User: The target is phosphoglycolate phosphatase from Rhodospirillales.

Target sequence: MCTLIFDLDGTLIDSLPDVVAASNRLLAEAGRRSIDRAEGAAMVGEGAAPLIERLFEATGDPAEAAEVPALVERFVGFYRDHPADETIIYPGVIETLEALAAHHVPMGICTNKPHEMSMLVMAALGLDRFFSSVIGGGAISVKKPDPAHLLAVVEAMGADPETCVFVGDSPTDVETARRADIPVIAVSYGYSRVPPTELGADCLIDHFADLLPALDRGMGPCRAILRSPDI

Starting nanobody, numbered sequentially along its chain: QVQLAETGGGLVQPGGARTLSCAASESISNFIVIGWYRQAPGKPRELVAEIWGKSYKRYGDSLKGRFTISRDNAANTVNLQMNNLAPEDTALYYCNAALLVNKQVLGYWGQGTQVTVSS

In silico complex, binder last:
């Protein structure tokens, strides 16, 4: 049996426009300059607290460590107001997820995006119907690149780690999968500051629809998905 | 409602050893994490050891090597082996576990078992 776990931002959805909009509302409230999307792309992927720290460092005096939890809460408030105004699902994602679902492939989400926001954004985009388990940032005491985050999703799905493949876009995703001893496919179109060819994933794909052929060619327990006529 | 029950506490001599056991009302294989915390008088509760998924173990700082967590699937228990105990290890020891239910993390605590290391 094949089980797939996905990162969210930069893998399934391009959420950067709404993240930057919420960031700029926070920065304006703090009397700081706005950031653009290129700056935002360099700041996302490691959760809300690192994002806040990078935002404040880039726009003036760093935030004090004691202030960061309140700033995260404020950021989430702004983001909650407009969770998916400009967020899009990457090309090929819906079609590919529908094909996987038609073959009864269990699917889950492992993301550092705040858990509440992950749920709201997926619901707004109609993505939540594909995933039996979702664990976002703050829902548990660990997060990527700690392998416990990915292993918690696997356990919640009732899956065997030996039947799992992780799909992500960043060095954090590759490190998480490696430390969990789970194969990893990277997409090249996400938010990684590291060139995609240097991520060290087991497979690199340029379009999400290439996921199915990639699984068939080299991902052990998922190898026969495309060849099964009844699944 | 999930129930967690700790056993194995009591009085122990310095340098001694003790095994704590946590029994669960449902299969321990259903938890995304299960393990042990402790709380000494006047101190915050702290992580002792935990297992994520099937076998990924984590320990509190400075406790690895003296304390070992394991699961016994046949007995449906999670056990904490404590060696070379010192008065500083005197605490109420709690079993803790979490499930993911309908995409929400639900946490559970046992009532605790006291370990007292004579001074």
């Amino acid at each position: 049996m094949c089980t797939l776990i996905f990162d969210l931002d930069g893998t399934l959805i391009d959420s950067l426009p709404d993240v930057v909009a919420a960031s700029n509302r926070l920065l304006a409230e703090a009397g700081r300059r706005s950031i653009d999307r290129a700056e935002g792309a360099a700041m996302v992927g490691e959760g809300a607290a690192p994002l806040i720290e990078r935002l404040f460092e880039a726009t003036g005096d760093p935030a004090e460590a004691a202030e960061v939890p309140a700033l995260v809460e404020r950021f989430v408030g702004f983001y909650r107001d407009h969770p998916a105004d400009e967020t899009i699902i990457y090309p090929g994602v819906i079609e590919t997820l529908e094909a996987l679902a038609a073959h009864h492939v269990p699917m889950g989400i492992c993301t550092n995006k705040p858990h509440e926001m992950s749920m709201l954004v997926m619901a707004a985009l109609g993505l939540d119907r594909f995933f039996s388990s979702v664990i976002g940032g703050g829902a548990i005491s660990v997060k990527k690149p700690d392998p416990a985050h990915l292993l918690a999703v696997v356990e919640a799905m009732g899956a065997d780690p030996e039947t799992c493949v992780f799909v992500g876009d960043s060095p954090t995703d590759v490190e998480t999968a490696r430390r969990a001893d789970i194969p990893v496919i990277a997409v090249s179109y996400g938010y990684s500051r590291v060139p995609p060819t240097e991520l060290g994933a087991d497979c690199l794909i340029d379009h999400f629809a290439d996921l199915l052929p990639a699984l068939d060619r080299g991902m052990g327990p998922c190898r026969a998905i495309l060849r099964s006529p009844d699944i | 409602q999930v129930q967690l029950a700790e056993t194995g506490g009591g009085l122990v001599q310095p340098g001694g050893a003790r095994t704590l056991s946590c029994a669960a009302s449902e299969s321990i294989s259903n938890f995304i994490v299960i393990g042990w915390y402790r709380q000494a008088p006047g101190k915050p509760r702290e992580l002792v050891a935990e297992i994520w998924g099937k076998s990924y173990k984590r320990y509190g700082d400075s406790l690895k090597g003296r304390f070992t967590i394991s699961r016994d699937n046949a007995a449906n228990t999670v056990n904490l082996q404590m060696n070379n105990l010192a008065p500083e290890d005197t605490a109420l020891y709690y079993c803790n576990a979490a499930l993911l239910v309908n995409k929400q993390v639900l946490g559970y605590w046992g009532q605790g078992t006291q370990v007292t290391v004579s001074s």

Every structure, gain, loss and neutral result here is a computational estimate rather than a measurement.

What does p.Ser29Tyr/p.Asn30Ser in the binder do to the strength of the complex?

Model: It is predicted to weaken it, so the starting design stays. Both original CDR1 residues only graze target Glu155, and the variant cannot be placed reliably on the target. Such faint contacts don't explain the loss, and neither substitution can be singled out.

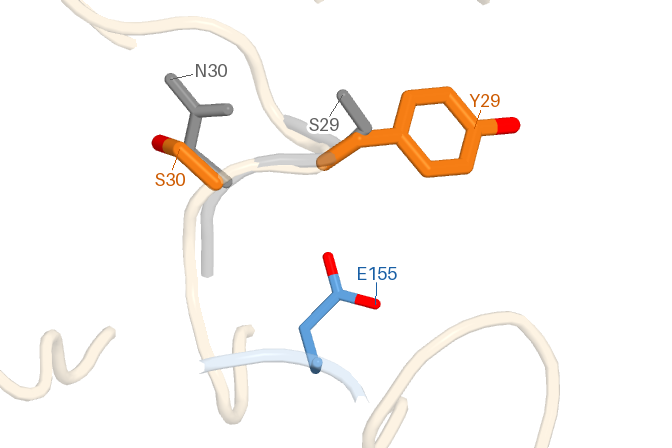
The p.Ser29Tyr/p.Asn30Ser substitutions, with old side chains in gray, new ones in orange and target Glu155 in blue. Only one of the repeated predictions is pictured each time, with dashes for its possible hydrogen bonds; the discussion ignores those that don't recur across predictions.

User: Tell me plainly whether p.Phe31His/p.Lys103Thr helps or harms binding.

Model: It harms predicted binding badly and is dropped. Phe31 in CDR1 only brushes target Glu155, but Lys103 in CDR3 lies against target Met119 and Val134 and hydrogen-bonds to the backbone of Asp128 and Phe131. Its own backbone bonds to target His115. Threonine is probably too short to match that reach, though the variant has no dependable pose and His31 may share the blame.

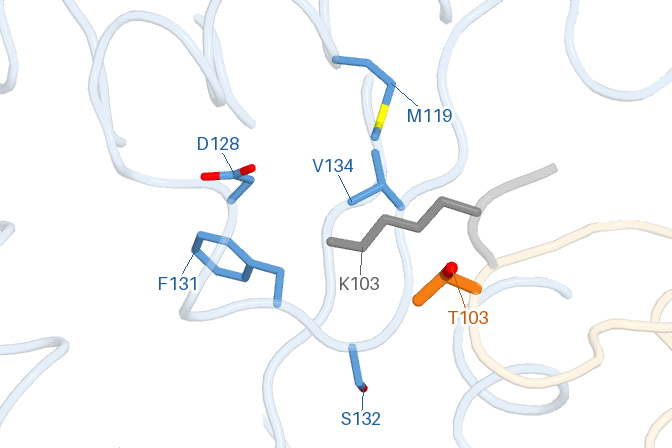
The p.Lys103Thr substitution, overlaid on the earlier design's pose, near target Met119, Asp128, Phe131 and Val134.

User: Can you tell me whether p.Ile34Leu damages the interface?

Model: No, it is predicted to benefit binding, and Leu34 is carried forward. Neither side chain at this CDR1 position keeps contact with the target, so the contacts don't explain the gain. Leucine's different branching might help support the loop.

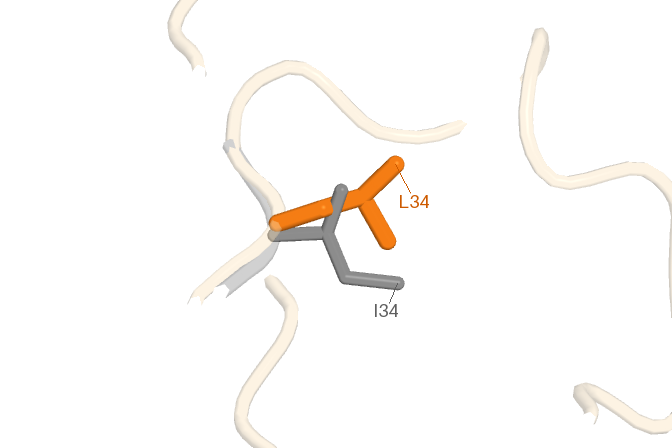
The p.Ile34Leu substitution, with no target residue close enough to draw.

User: Is p.Asn30Arg/p.Trp52Tyr an upgrade over the best design so far?

Model: Yes, it's a predicted upgrade, and both substitutions are kept. In CDR2, Trp52 rests on target Ile140, Val142, Ala148 and Ala152. Tyr52 still meets Val142 and Ala148 and adds a hydrogen bond to target Ser141. Nearby, binder Glu50 gains a bond to that serine, binder Tyr56 bonds to target Asp146, and binder Arg58 settles against target Val142. A smaller ring with a hydroxyl plausibly suits this partly polar patch. Binder position 30 has no lasting contact before or after, but its share cannot be separated.

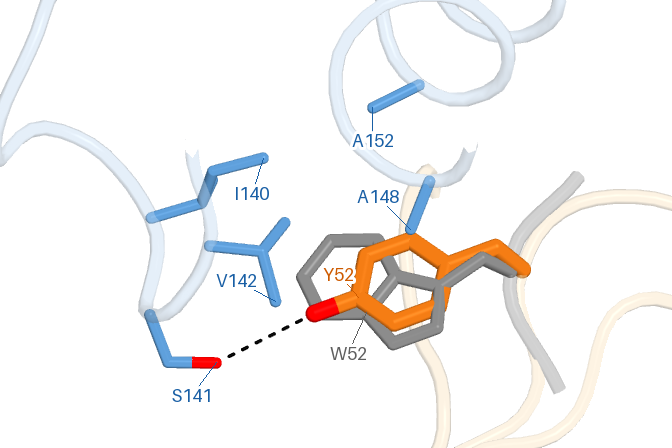
The p.Trp52Tyr substitution among target Ile140, Ser141, Val142, Ala148 and Ala152.

User: Tell me whether p.Phe31Glu leaves binding better or worse.

Model: Far worse in the prediction, so Phe31 stays. Its light touch on target Glu155 hardly explains why the variant finds no convincing pose. A new negative charge might repel that glutamate, or the ring might help shape CDR1.

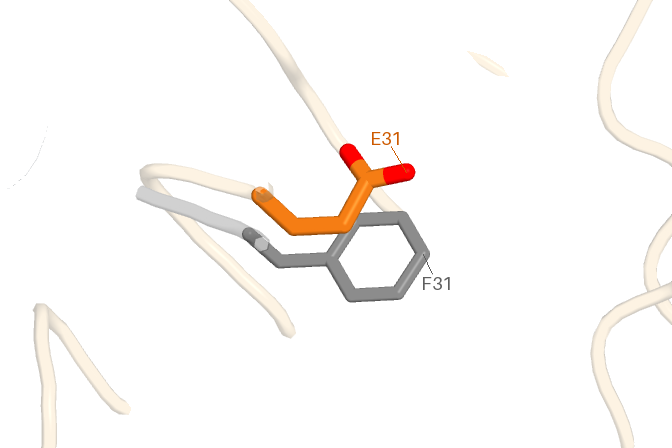
The p.Phe31Glu substitution, with no target residue within drawing range.

User: What does p.Ser29Arg/p.Tyr56Met do to the strength of the complex?

Model: It greatly weakens the modelled complex, and neither is kept. Binder Ser29 only skims target Glu155, whereas Tyr56 in CDR2 bonds to target Asp146 and covers Pro147, Ala148 and Leu151. Methionine has neither the flat ring nor the hydroxyl, which may matter, but the variant's placement is uncertain and Arg29 could contribute.

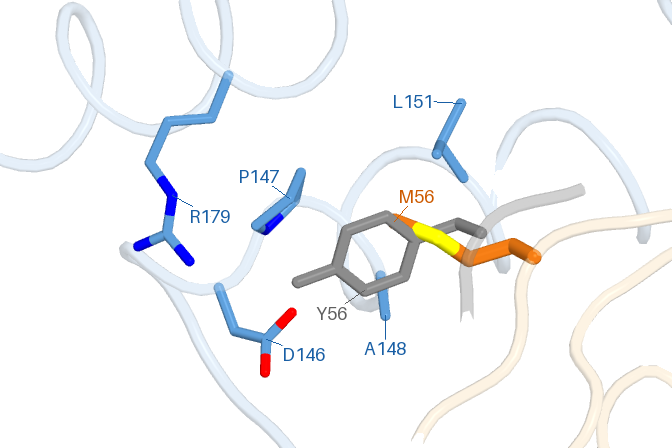
The p.Tyr56Met substitution beside target Asp146, Pro147, Ala148 and Leu151.

User: Does p.Leu100Glu help or harm binding?

Model: It helps predicted binding greatly, and Glu100 joins the best design so far. Leu100 in CDR3 sits against target Ser133, Ile135 and Ala156. Glutamate gives up Ile135, keeps the other contacts, and hydrogen-bonds to target Ser133 and the backbone of Val134. This strand apparently offers polar groups that leucine cannot satisfy.

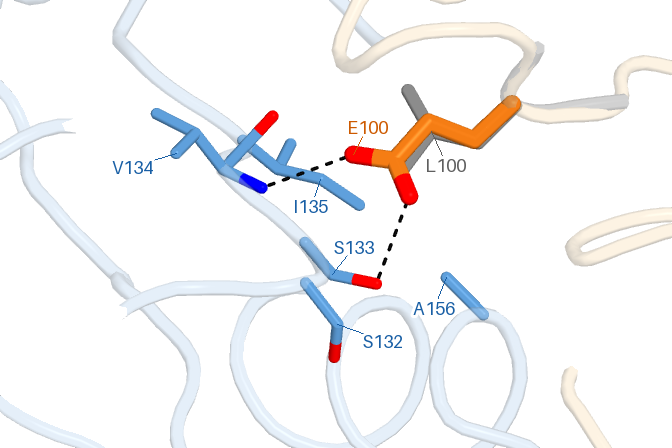
The p.Leu100Glu substitution beside target Ser133, Val134, Ile135 and Ala156.

User: Would p.Ser55Asp/p.Ala98Gly damage the interface?

Model: No, binding is expected to hold, though without a gain the pair is not adopted. Neither position 55 in CDR2 nor position 98 in CDR3 engages the target consistently, before or after.

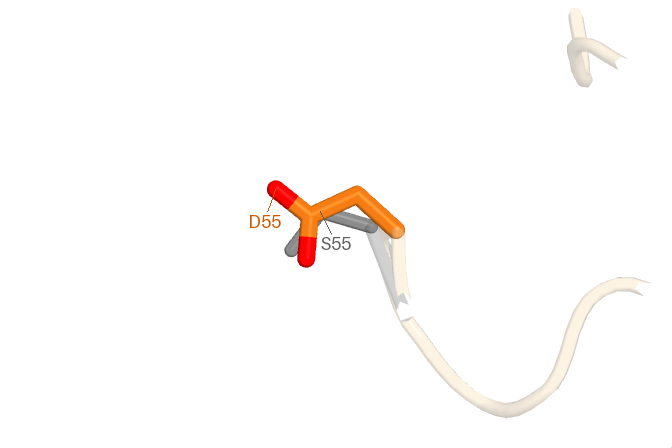
The p.Ser55Asp substitution, with no target residue near enough to show.

User: Is p.Ile32His an upgrade for binding?

Model: No, it's a large predicted downgrade, so Ile32 remains. This CDR1 residue nestles against Ala152, Glu155 and Ala156 on a target helix, while the histidine variant has no trustworthy pose. A polar, flat ring probably fits poorly against the small methyl groups of those alanines.

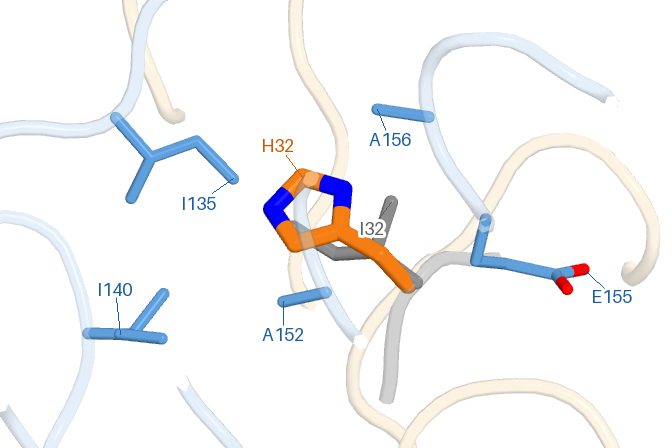
The p.Ile32His substitution facing target Ala152, Glu155 and Ala156.

User: Does p.Glu100Leu/p.Lys103Tyr leave binding better or worse than the best design so far?

Model: Far worse, as computed, and both are discarded. Binder Leu100 regains target Ile135 but loses the bonds to Ser133 and Val134. Binder Tyr103 keeps much of lysine's footprint, yet loses target Ser132 and the bond to the Asp128 backbone. Binder Ile32 and Tyr52 also slip off target Glu155 and Ala152, respectively. Undoing the earlier gain at position 100 could account for the drop, so tyrosine's own effect is unclear.

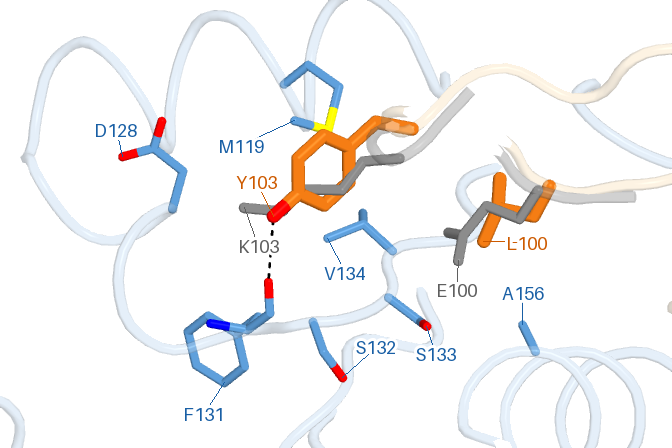
The p.Glu100Leu/p.Lys103Tyr substitutions with target Met119, Asp128, Phe131, Ser133 and Val134.

User: What does p.Val101Ile do to the strength of the complex?

Model: Nothing notable is predicted, and Val101 stays. Neither residue at this CDR3 position makes lasting target contact, so the extra carbon seems to have nothing to grip.

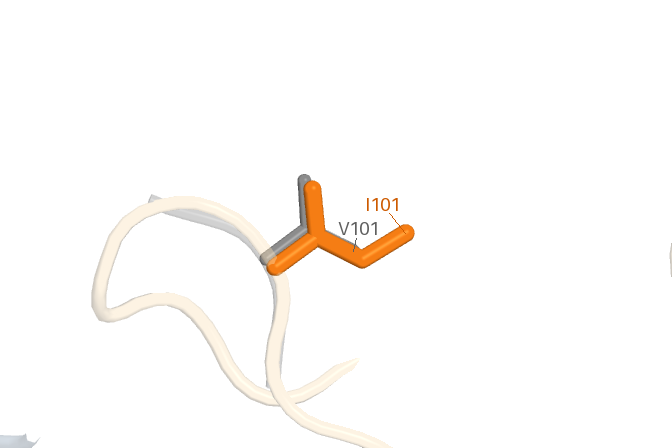
The p.Val101Ile substitution, with no target residue close enough to draw.

User: Tell me plainly whether p.Gly107Ala helps or harms binding.

Model: Neither, really, by the prediction, so Gly107 stays. This CDR3 position has no sustained target contact either way, and a methyl group appears to be tolerated.

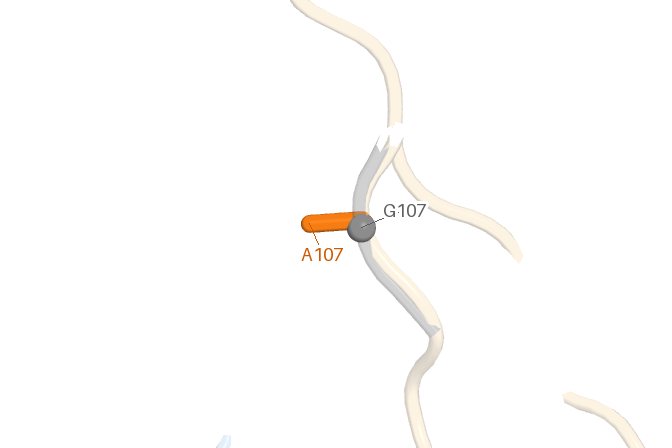
The p.Gly107Ala substitution, with no target residue within drawing range.

User: Can you tell me whether p.Gly53Asn/p.Glu100Ile damages the interface?

Model: Yes, predicted binding suffers heavily, and the pair is dropped. In CDR2, Gly53 scarcely reaches target Glu155, while Asn53 bonds to it and touches Pro161. Binder Ile100, however, only leans on target Ile135 and Ala156, without the bonds to Ser133 and Val134. Binder Tyr52 also loses its bond to target Ser141, and binder Lys103 leaves target Val134. This fits a preference for a polar residue at 100, although the substitutions are not separated.

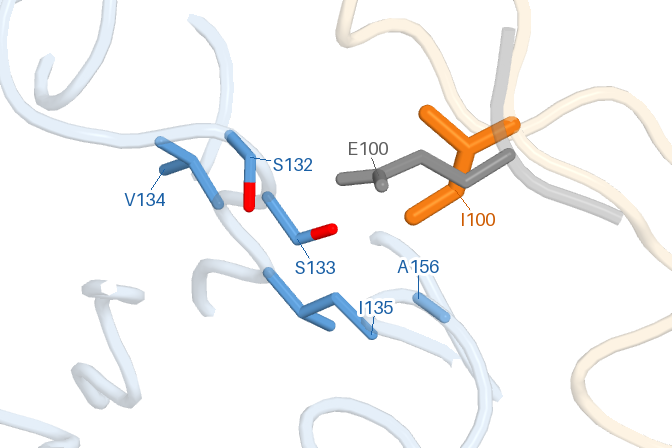
The p.Glu100Ile substitution near target Ser133, Val134, Ile135 and Ala156.

User: Is p.Glu50Leu an upgrade over the best design so far?

Model: No, it's a steep computed downgrade, and Glu50 is retained. This CDR2 glutamate hydrogen-bonds to target Ser141, which leucine's side chain cannot do. No reliable pose emerges for the variant, perhaps because the polar arrangement shared with binder Tyr52 is disrupted.

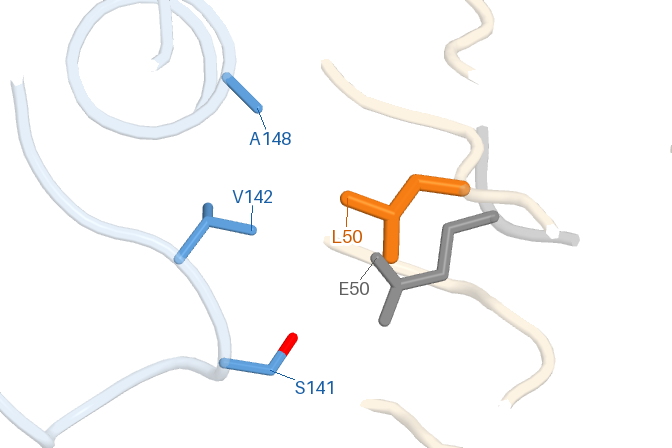
The p.Glu50Leu substitution beside target Ser141, Val142 and Ala148.

User: Tell me whether p.Ile32Leu leaves binding better or worse.

Model: Worse in the prediction, so Ile32 stays. Binder Leu32 keeps target Ala152 and Glu155 but loses Ala156. Together with the larger loss for histidine, this suggests that the helix favors both a nonpolar side chain and isoleucine's particular shape.

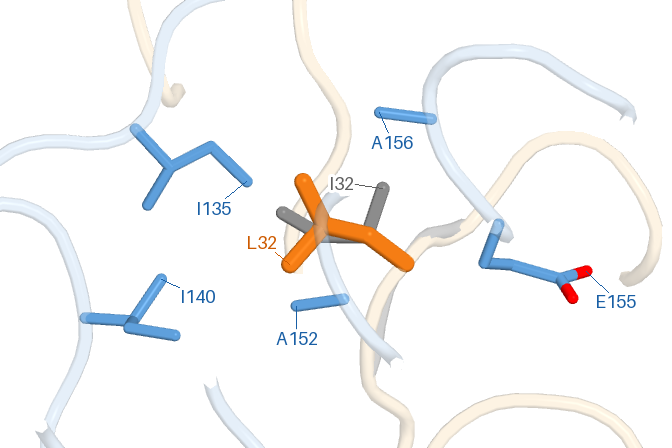
The p.Ile32Leu substitution facing target Ala152, Glu155 and Ala156.

User: What does p.Glu100Gln do to the strength of the complex?

Model: Nothing notable in the model, so Glu100 is kept. Binder Gln100 loses contact with target Ala156 but preserves the hydrogen bonds to Ser133 and the Val134 backbone. Since neutral glutamine serves about as well and leucine does not, hydrogen bonding probably matters more here than charge.

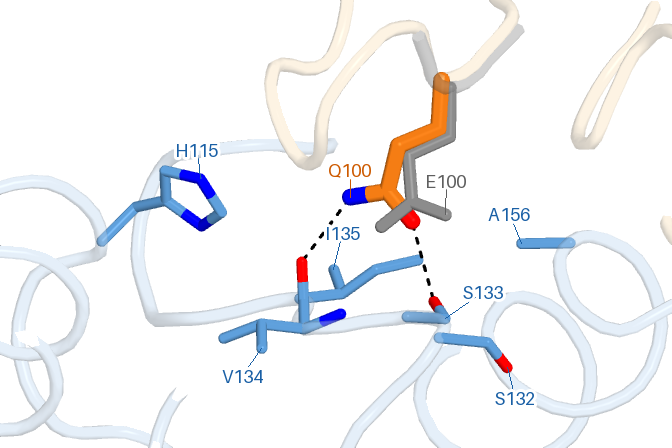
The p.Glu100Gln substitution near target Ser133, Val134 and Ala156.

User: Does p.Arg58Trp help or harm binding?

Model: It harms predicted binding severely, and Arg58 stays. This CDR2 arginine forms a salt bridge with target Asp146 and lies on Val142, while tryptophan merely grazes Asp146. Elsewhere, binder Val33 gains target Ile140, binder Val105 trades target Ile140 for Ile135, and binder Ile32 and Tyr52 both lose target Ala152. The bulky, neutral ring cannot pair charges and seems to shift the interface.

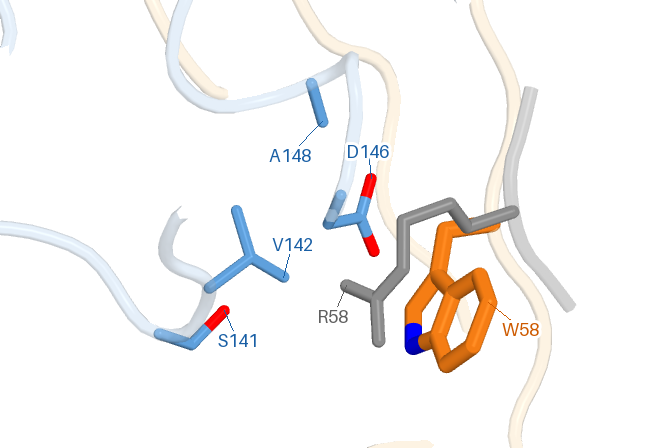
The p.Arg58Trp substitution beside target Ser141, Val142, Asp146 and Ala148.

User: Which design comes out best overall?

Model: The one carrying p.Asn30Arg/p.Ile34Leu/p.Trp52Tyr/p.Leu100Glu. It is predicted to bind far better than the starting nanobody, with a confidently modelled interface.

Final sequence: QVQLAETGGGLVQPGGARTLSCAASESISRFIVLGWYRQAPGKPRELVAEIYGKSYKRYGDSLKGRFTISRDNAANTVNLQMNNLAPEDTALYYCNAALEVNKQVLGYWGQGTQVTVSS

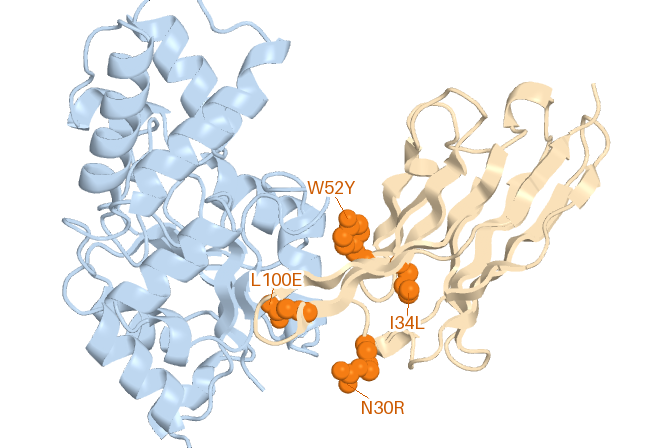
The whole final complex, with the target in pale blue, the binder in pale orange and side chains that differ from the start as orange spheres.

User: What does this target want from a binder?

Model: In CDR3, the predictions favor glutamate or glutamine at 100 to hydrogen-bond with the target strand at Ser133 and Val134. They also keep a long lysine at 103, reaching the backbone of target Asp128 and Phe131, and a nonpolar Val105 on target Ala139 and Ile140, though neither is varied alone.

In CDR2, they favor hydrogen-bonding Glu50 and Tyr52 around target Ser141, an aromatic Tyr56 over target Pro147, Ala148 and Leu151, and a positive Arg58 opposite target Asp146. The evidence for both tyrosines comes from paired substitutions. In CDR1, they favor Ile32 against the target helix at Ala152 and Ala156, with Phe31 and Leu34 perhaps acting indirectly.

They argue against nonpolar replacements at binder positions 50 and 100, tryptophan at 58, glutamate at 31, and histidine or even leucine at 32.